The starting design was a 68-residue minibinder, two helices preceded by a short loop, modelled against an ImmA/IrrE family metallo-endopeptidase from Bacillaceae. All structures and effects here were computed, not measured, and rest on how a predictive model rated each interface.

Target: MHTTFLEDYVSTLYQNIGIFTPEDINIKIIARRFNILLTFSEIDSFMTNIGPVTCINIDSRLNEIEQREAFFHELCHSLRHVGNQMKLPKSFLDYQEWDAQRFTLYASMPYHMVKTRQWDNPSALQRVFKVPYHLCEKRFNQLANRYHNLSIG

Starting design: MLKFSEKELKEAIKISKEEIKYYKEYIEYLEKNPGADPKVLEKAKKILEVLKRWLKEFKEMLKEVKKQ

This is the structural model for those sequences.
């Protein structure tokens, strides 16, 4: 099954820090493993660097499933994006957000965990990985298309 | 457990104080500007509170590192 570079990057990253099973995908534990200061408060989620310290705030008004999605989005910025978003050109910010959306898809449902079985529907992914349905639908369709292509032969 | 050196924490504290000062001044500017979007002002105030919370966290971590 062919995977994308970003998909492989996330899978390798997770395994290097000991994230092997869906139960291991705990955003507080992941933040600690990356040495990120994680807080929750009633403001839109964001990431910034305070000198050498990476800090992420997650919007406490979101439910747990939405908080998990928000965390992966901000994690992407911390790992893959440099500079202050307020100082960057709009076209570069649009690219970073596109990258964060793709990263979120793979960080929430990593290849080394999804490859272990065929998934019946997006709800099956949601029950296991506990992220919003629209992500599960996108991932399910992606995985289904790859399996169908491999079976045509 | 987060792992930062004494040097890193002192730098984070210094920068936190500078950011807090910036946001206090920015909020004062917004409060004096009758055309300022109230949502922008509210967001700035909430960011200031997060920065103050992080400063407290850095100070607490520095105390723990110095015990070692």
């Amino acid at each position: 099954m062919h995977t994308t570079f970003l998909e492989d990057y996330v899978s390798t990253l997770y395994q290097n820090i000991g994230i092997f099973t869906p139960e291991d995908i705990n955003i507080k534990i992941i933040a600690r493993r990356f040495n990120i200061l994680l807080t929750f408060s009633e403001i839109d989620s964001f990431m910034t660097n305070i000198g050498p310290v990476t800090c992420i705030n997650i919007d406490s008004r979101l439910n747990e499933i939405e908080q998990r999605e928000a965390f992966f989005h901000e994690l992407c910025h911390s790992l893959r994006h440099v500079g202050n978003q307020m100082k960057l050109p709009k076209s570069f910010l649009d690219y970073q957000e596109w990258d964060a959306q793709r990263f979120t898809l793979y960080a929430s449902m990593p290849y080394h965990m999804v490859k272990t079985r065929q998934w019946d529907n997006p709800s099956a992914l949601q029950r296991v990985f506990k992220v919003p349905y629209h992500l599960c639908e996108k991932r399910f369709n992606q995985l289904a298309n790859r399996y169908h292509n491999l079976s045509i032969g | 457990m987060l792992k930062f050196s004494e040097k890193e924490l002192k730098e984070a504290i210094k920068i936190s104080k500078e950011e807090i000062k910036y946001y206090k001044e920015y909020i004062e500017y917004l409060e004096k500007n009758p055309g300022a979007d109230p949502k922008v002002l509210e967001k700035a105030k909430k960011i200031l509170e997060v920065l103050k919370r992080w400063l407290k966290e850095f100070k607490e971590m520095l105390k723990e590192v110095k015990k070692q």

The binder lay across a largely hydrophobic group of target strands and their connecting loops. From its second helix, W54 touched target L37, T39, F46, T48, I50 and C55 and hydrogen-bonded to T39, while binder F58 covered target L37, I50, V53 and C55. Binder V50, E57 and M61 flanked this pair, K46 and I47 met target I43, and K46 and R53 hydrogen-bonded to the target backbone. On the first helix, E8 and E11 rested against target P52, and I15 against target I50. Binder L2, K3 and F4, in the opening loop, gathered around target N35.

The first variant carried W54R in the binder's second helix, and predicted affinity fell sharply. The tryptophan had spread its ring over the target's strands and bonded to target T39; with arginine, the model could not place the binder reliably. A flexible, charged side chain is probably a poor replacement for a broad ring on so nonpolar a surface. The starting design remained the current lead.

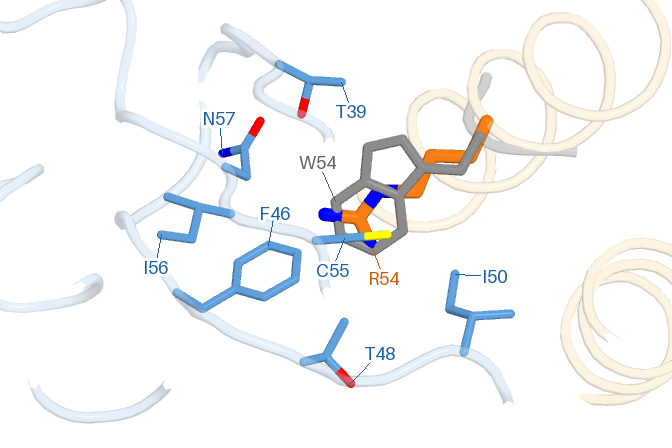
W54R beside target T39, F46, T48, I50 and C55, with the old side chain in gray, the new one in orange and target residues in blue. Here and below, any dashes link polar atoms that lie close in one sampled model; the text goes by what most predictions agree on, which may be fewer bonds.

With K43L, earlier in the same helix, predicted affinity fell. The lysine had only grazed target I43, whereas leucine settled against it. Pairing two hydrophobic side chains looks favorable, so the contacts do not explain the loss. The substitution was dropped.

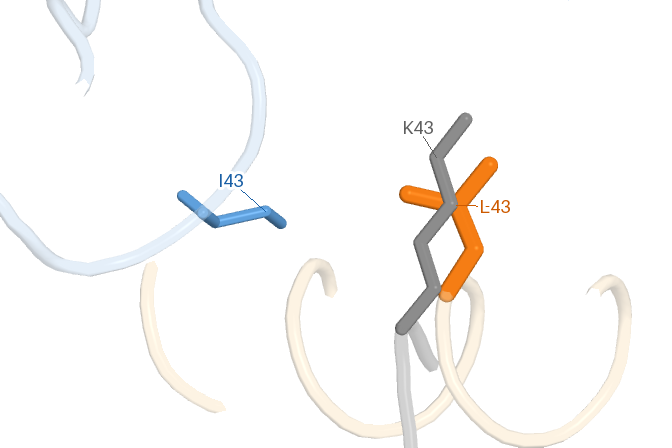
Binder K43L and target I43.

Combining E8R in the first helix with K46R in the second lowered predicted affinity. Binder position 8 touched target P52 either way. K46 had hydrogen-bonded to the backbone of target E42 and touched target I43, close to the like charge of target R61. Arginine kept the bond and the I43 contact, and added packing and a salt bridge with E42. The visible changes therefore looked helpful, and the cost cannot be assigned to either substitution. Neither was kept.

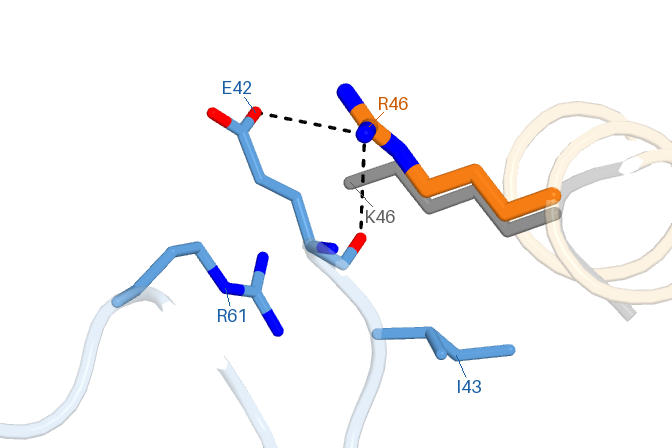
Binder K46R with target E42, I43 and R61.

Predicted affinity fell for M61V, late in the second helix. Methionine had reached target L37, but the shorter valine had no consistent contact with the target. Reach probably mattered here as well as hydrophobicity, and M61 stayed.

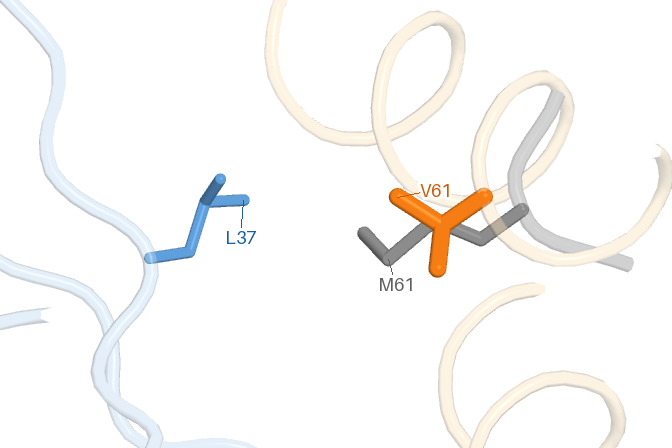
Binder M61V next to target L37.

M1F, at the binder's N-terminus, left predicted affinity about level. Both side chains merely brushed target R32, so the aromatic ring apparently found nothing more to engage. The current lead was unchanged.

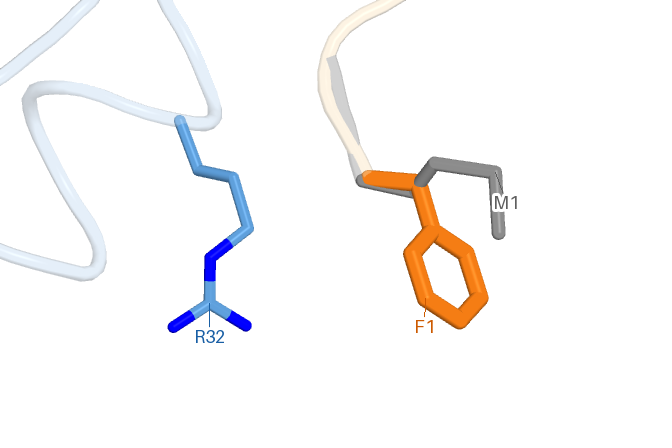
Binder M1F near target R32.

The next variant paired E25K with I47M, and predicted affinity rose. Binder position 25, in the first helix, stayed clear of the target with either charge. In the second helix, I47 had touched target I43, and methionine extended that contact to target F46. A longer, flexible nonpolar chain that spans both residues is a plausible source of the gain, although neither substitution was tested alone. Both went into the current lead.

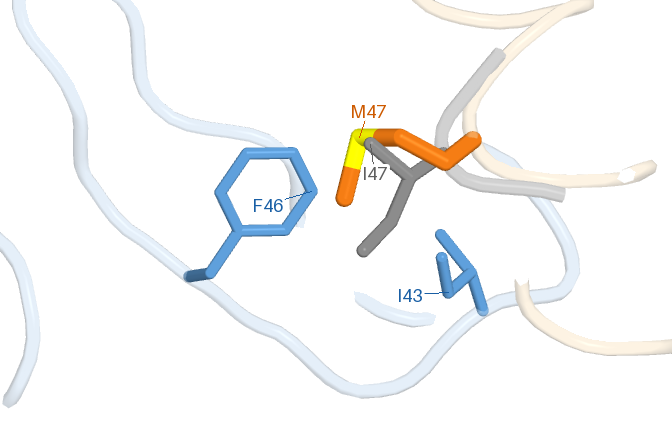
Binder I47M with target I43 and F46.

Y26R, in the first helix, raised predicted affinity again. Neither tyrosine nor arginine had a lasting contact with the target, and the only change at the interface was that binder E57 eased away from target L37. These contacts do not account for the gain, which may have come indirectly through charge or the seating of the helices. R26 joined K25 and M47 in the current lead.

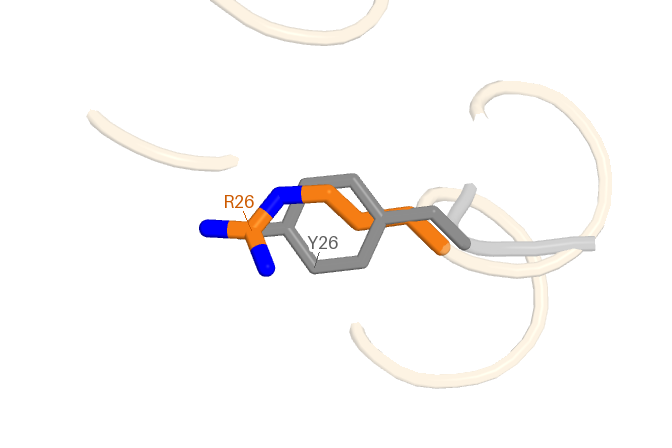
Binder Y26R, with no target residue close enough to be drawn.

When L2K was made in the opening loop, predicted affinity fell. Leucine had nestled against target N35, I36 and L37, while lysine only skimmed target R32 and N35. Elsewhere, binder A12 picked up target V53, binder E57 returned to target L37, and binder K46 stopped packing against target E42, suggesting a shift in pose. The loop probably needed its nonpolar side chain to hold this end of the site, and L2 was retained.

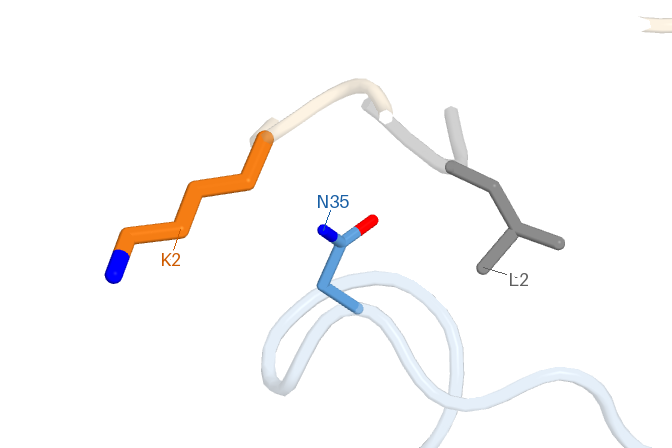
Binder L2K near target N35, with the old binder laid onto the new pose.

I15V together with W54R brought a steep fall in predicted affinity. Valine preserved the first helix's contact with target I50. Arginine touched target F46 and C55 but gave up the tryptophan's contacts with target L37, T48 and I50 and its hydrogen bond to T39. Neighboring binder R53 also let go of target T39 and the F40 backbone. Since W54R alone had been very damaging in the starting design, it was the likelier cause, and the effect of I15V remained unknown. Both were discarded.

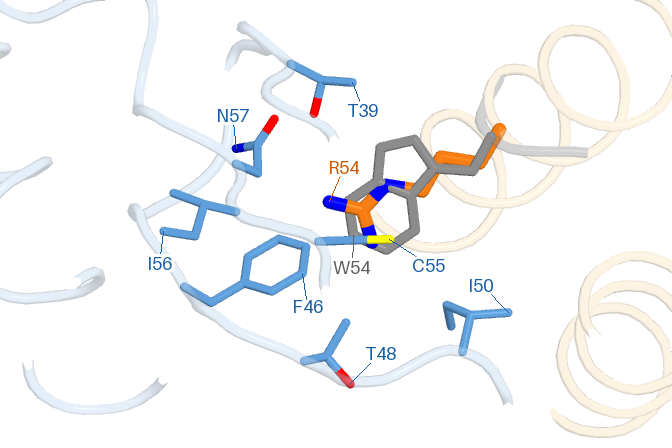
Binder W54R among target T39, F46, T48, I50 and C55.

Predicted affinity hardly moved with M1Q. Glutamine had the same glancing contact with target R32 as methionine, so a polar side chain seemed to serve as well as a nonpolar one at the terminus. It was not adopted.

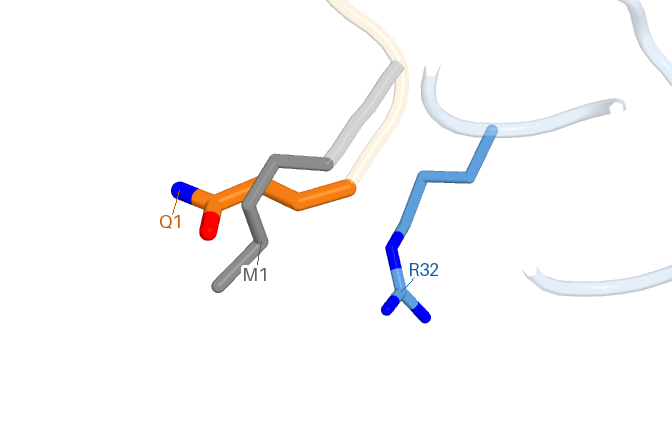
Binder M1Q near target R32.

V50A, in the second helix, made predicted affinity fall. In the current lead, the valine was only in light contact with target S41, I43, F46 and N57, and alanine lost touch with all of them. Even loose filling of the space one helical turn from binder W54 appeared to be useful, so V50 stayed.

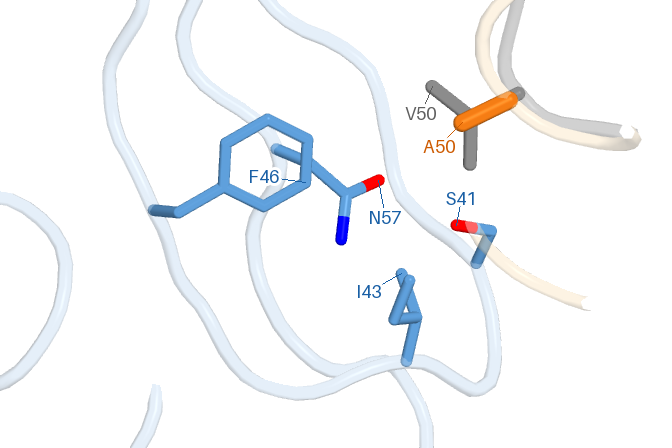
Binder V50A with target S41, I43, F46 and N57.

For W54S, predicted affinity fell a long way. Of the surface the tryptophan had covered, serine retained only a faint contact with target I50, and the hydrogen bond to target T39 was gone. Binder K46 also lost its bond to the target E42 backbone, and binder R53 its contact with T39. Removing the ring seemed to loosen the helix well beyond the substituted position, and the variant was set aside.

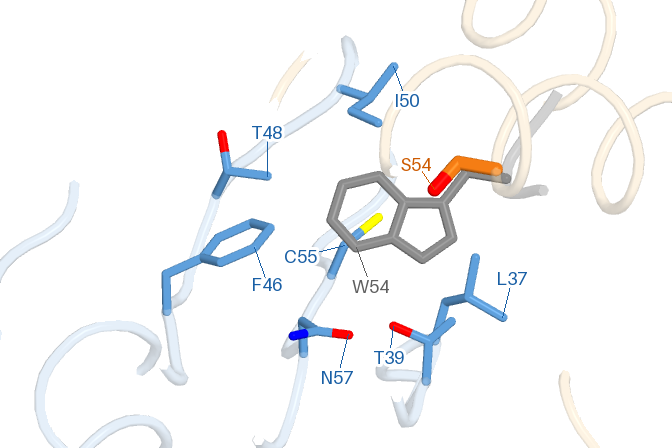
Binder W54S among target L37, T39, F46, T48, I50 and C55.

E57G made no real difference to predicted affinity. The glutamate, on the second helix, was by then only grazing target L37, and glycine made no regular contact. That marginal touch apparently contributed little. Glycine also tends to destabilize helices, and the current lead kept E57.

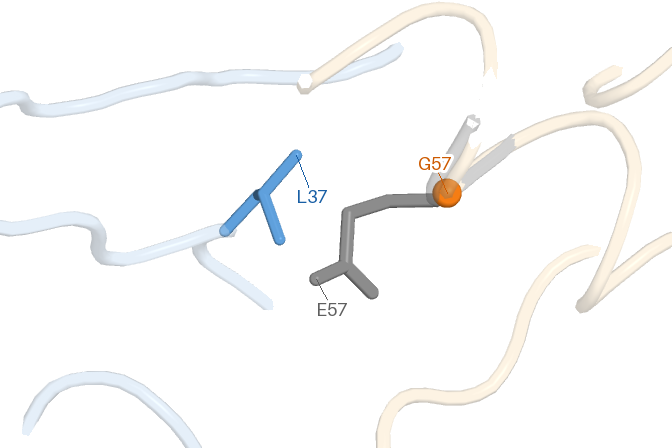
Binder E57G next to target L37.

A large fall in predicted affinity followed W54V. Valine touched target L37 but none of the tryptophan's other partners, while binder K46 and R53 lost their packing against target E42 and T39, respectively. Taken with arginine and serine, this suggested that neither length nor hydrophobicity alone could replace a large aromatic ring that also forms a hydrogen bond. W54 stayed.

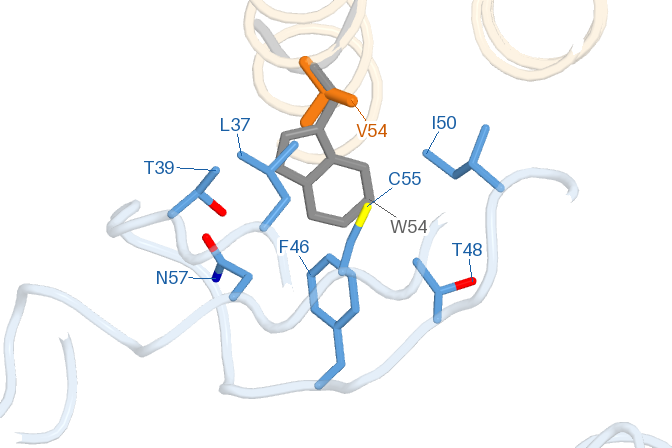
Binder W54V among target L37, T39, F46, T48, I50 and C55.

With R53Q, predicted affinity held roughly steady. Arginine had lain against target T39 and hydrogen-bonded to the backbone of target F40, and glutamine did neither. Polar contacts at the rim of an interface compete with water, which may be why these were dispensable. The current lead kept R53.

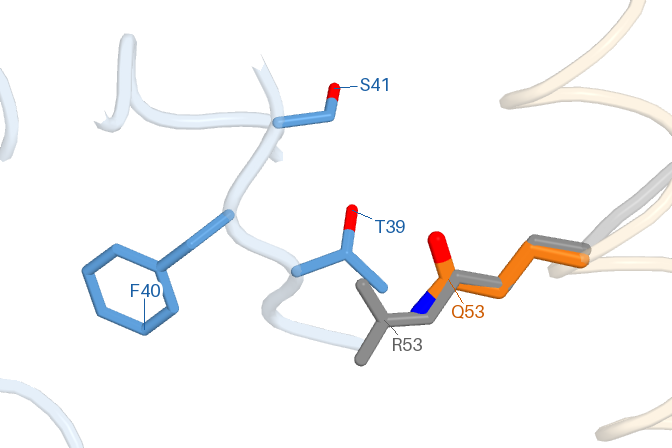
Binder R53Q with target T39, F40 and S41.

M1K left predicted affinity essentially unchanged. Lysine brushed target R32 just as methionine had, with no evident penalty for the like charge. As with phenylalanine and glutamine, the terminus seemed too loosely engaged for its chemistry to matter, and M1 remained.

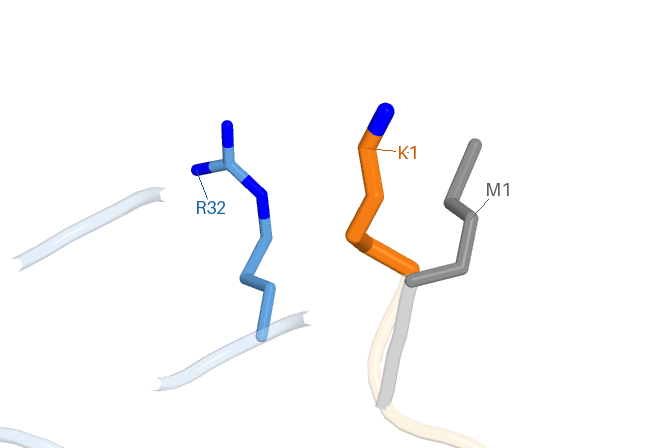
Binder M1K near target R32.

Predicted affinity rose with E19R, in the first helix. Glutamate had made only a fleeting contact with target K87. Arginine instead hydrogen-bonded to target T48 and the backbone of target N49, and lay along target I50. It probably suited this spot because its hydrocarbon stem could cover the isoleucine while its guanidinium tip reached the polar groups alongside. This variant became the current lead.

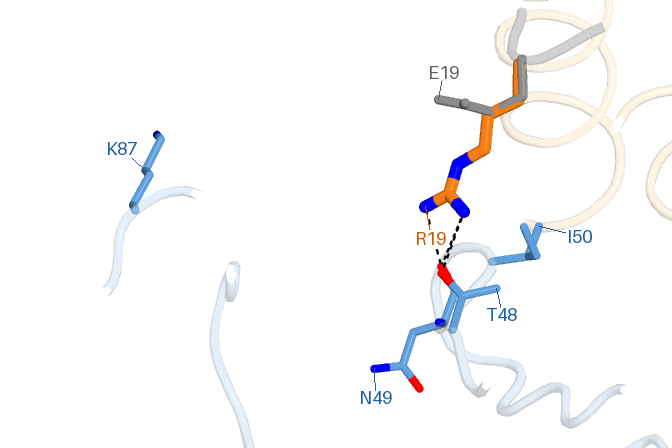
Binder E19R with target T48, N49, I50 and K87.

That variant was the best design overall, carrying E19R, E25K, Y26R and I47M. Its predicted affinity was far above that of the starting design, and its interface was modelled with confidence.

Final design: MLKFSEKELKEAIKISKERIKYYKKRIEYLEKNPGADPKVLEKAKKMLEVLKRWLKEFKEMLKEVKKQ

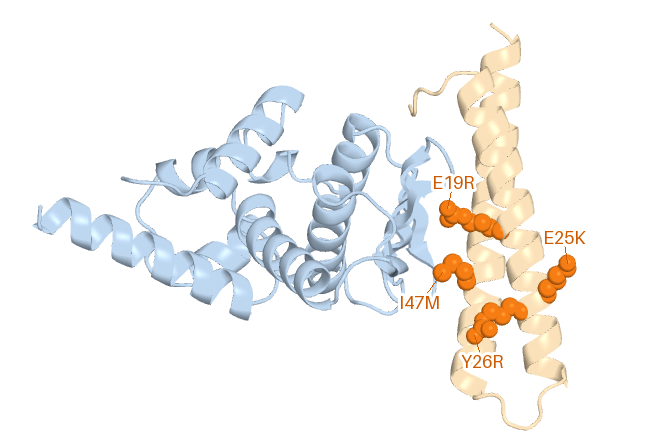
The final complex, with the target in pale blue, the binder in pale orange and the side chains that differ from the start as orange spheres.

For this target, the predictions favor above all a tryptophan at binder position 54, covering target L37, F46, T48, I50 and C55 and hydrogen-bonding to T39; small or charged replacements are to be avoided. Binder F58 shared that hydrophobic surface but was never varied. Around this center, the predictions favor leucine over lysine at binder position 2, valine over alanine at 50 and methionine over valine at 61, although the last two positions were not prominent contacts in the final model. At the edges they favor arginine at binder position 19, against target T48, N49 and I50, and probably methionine at 47, across target I43 and F46.

Binder K25 and R26 came with predicted gains but had no direct contacts to explain them. Positive charge was no general remedy, since L2K and the E8R and K46R pair both lowered predicted affinity, and an added hydrophobic contact through K43L lowered it too. Binder positions 1, 53 and 57 tolerated the substitutions tried, so the predictions leave the most freedom there.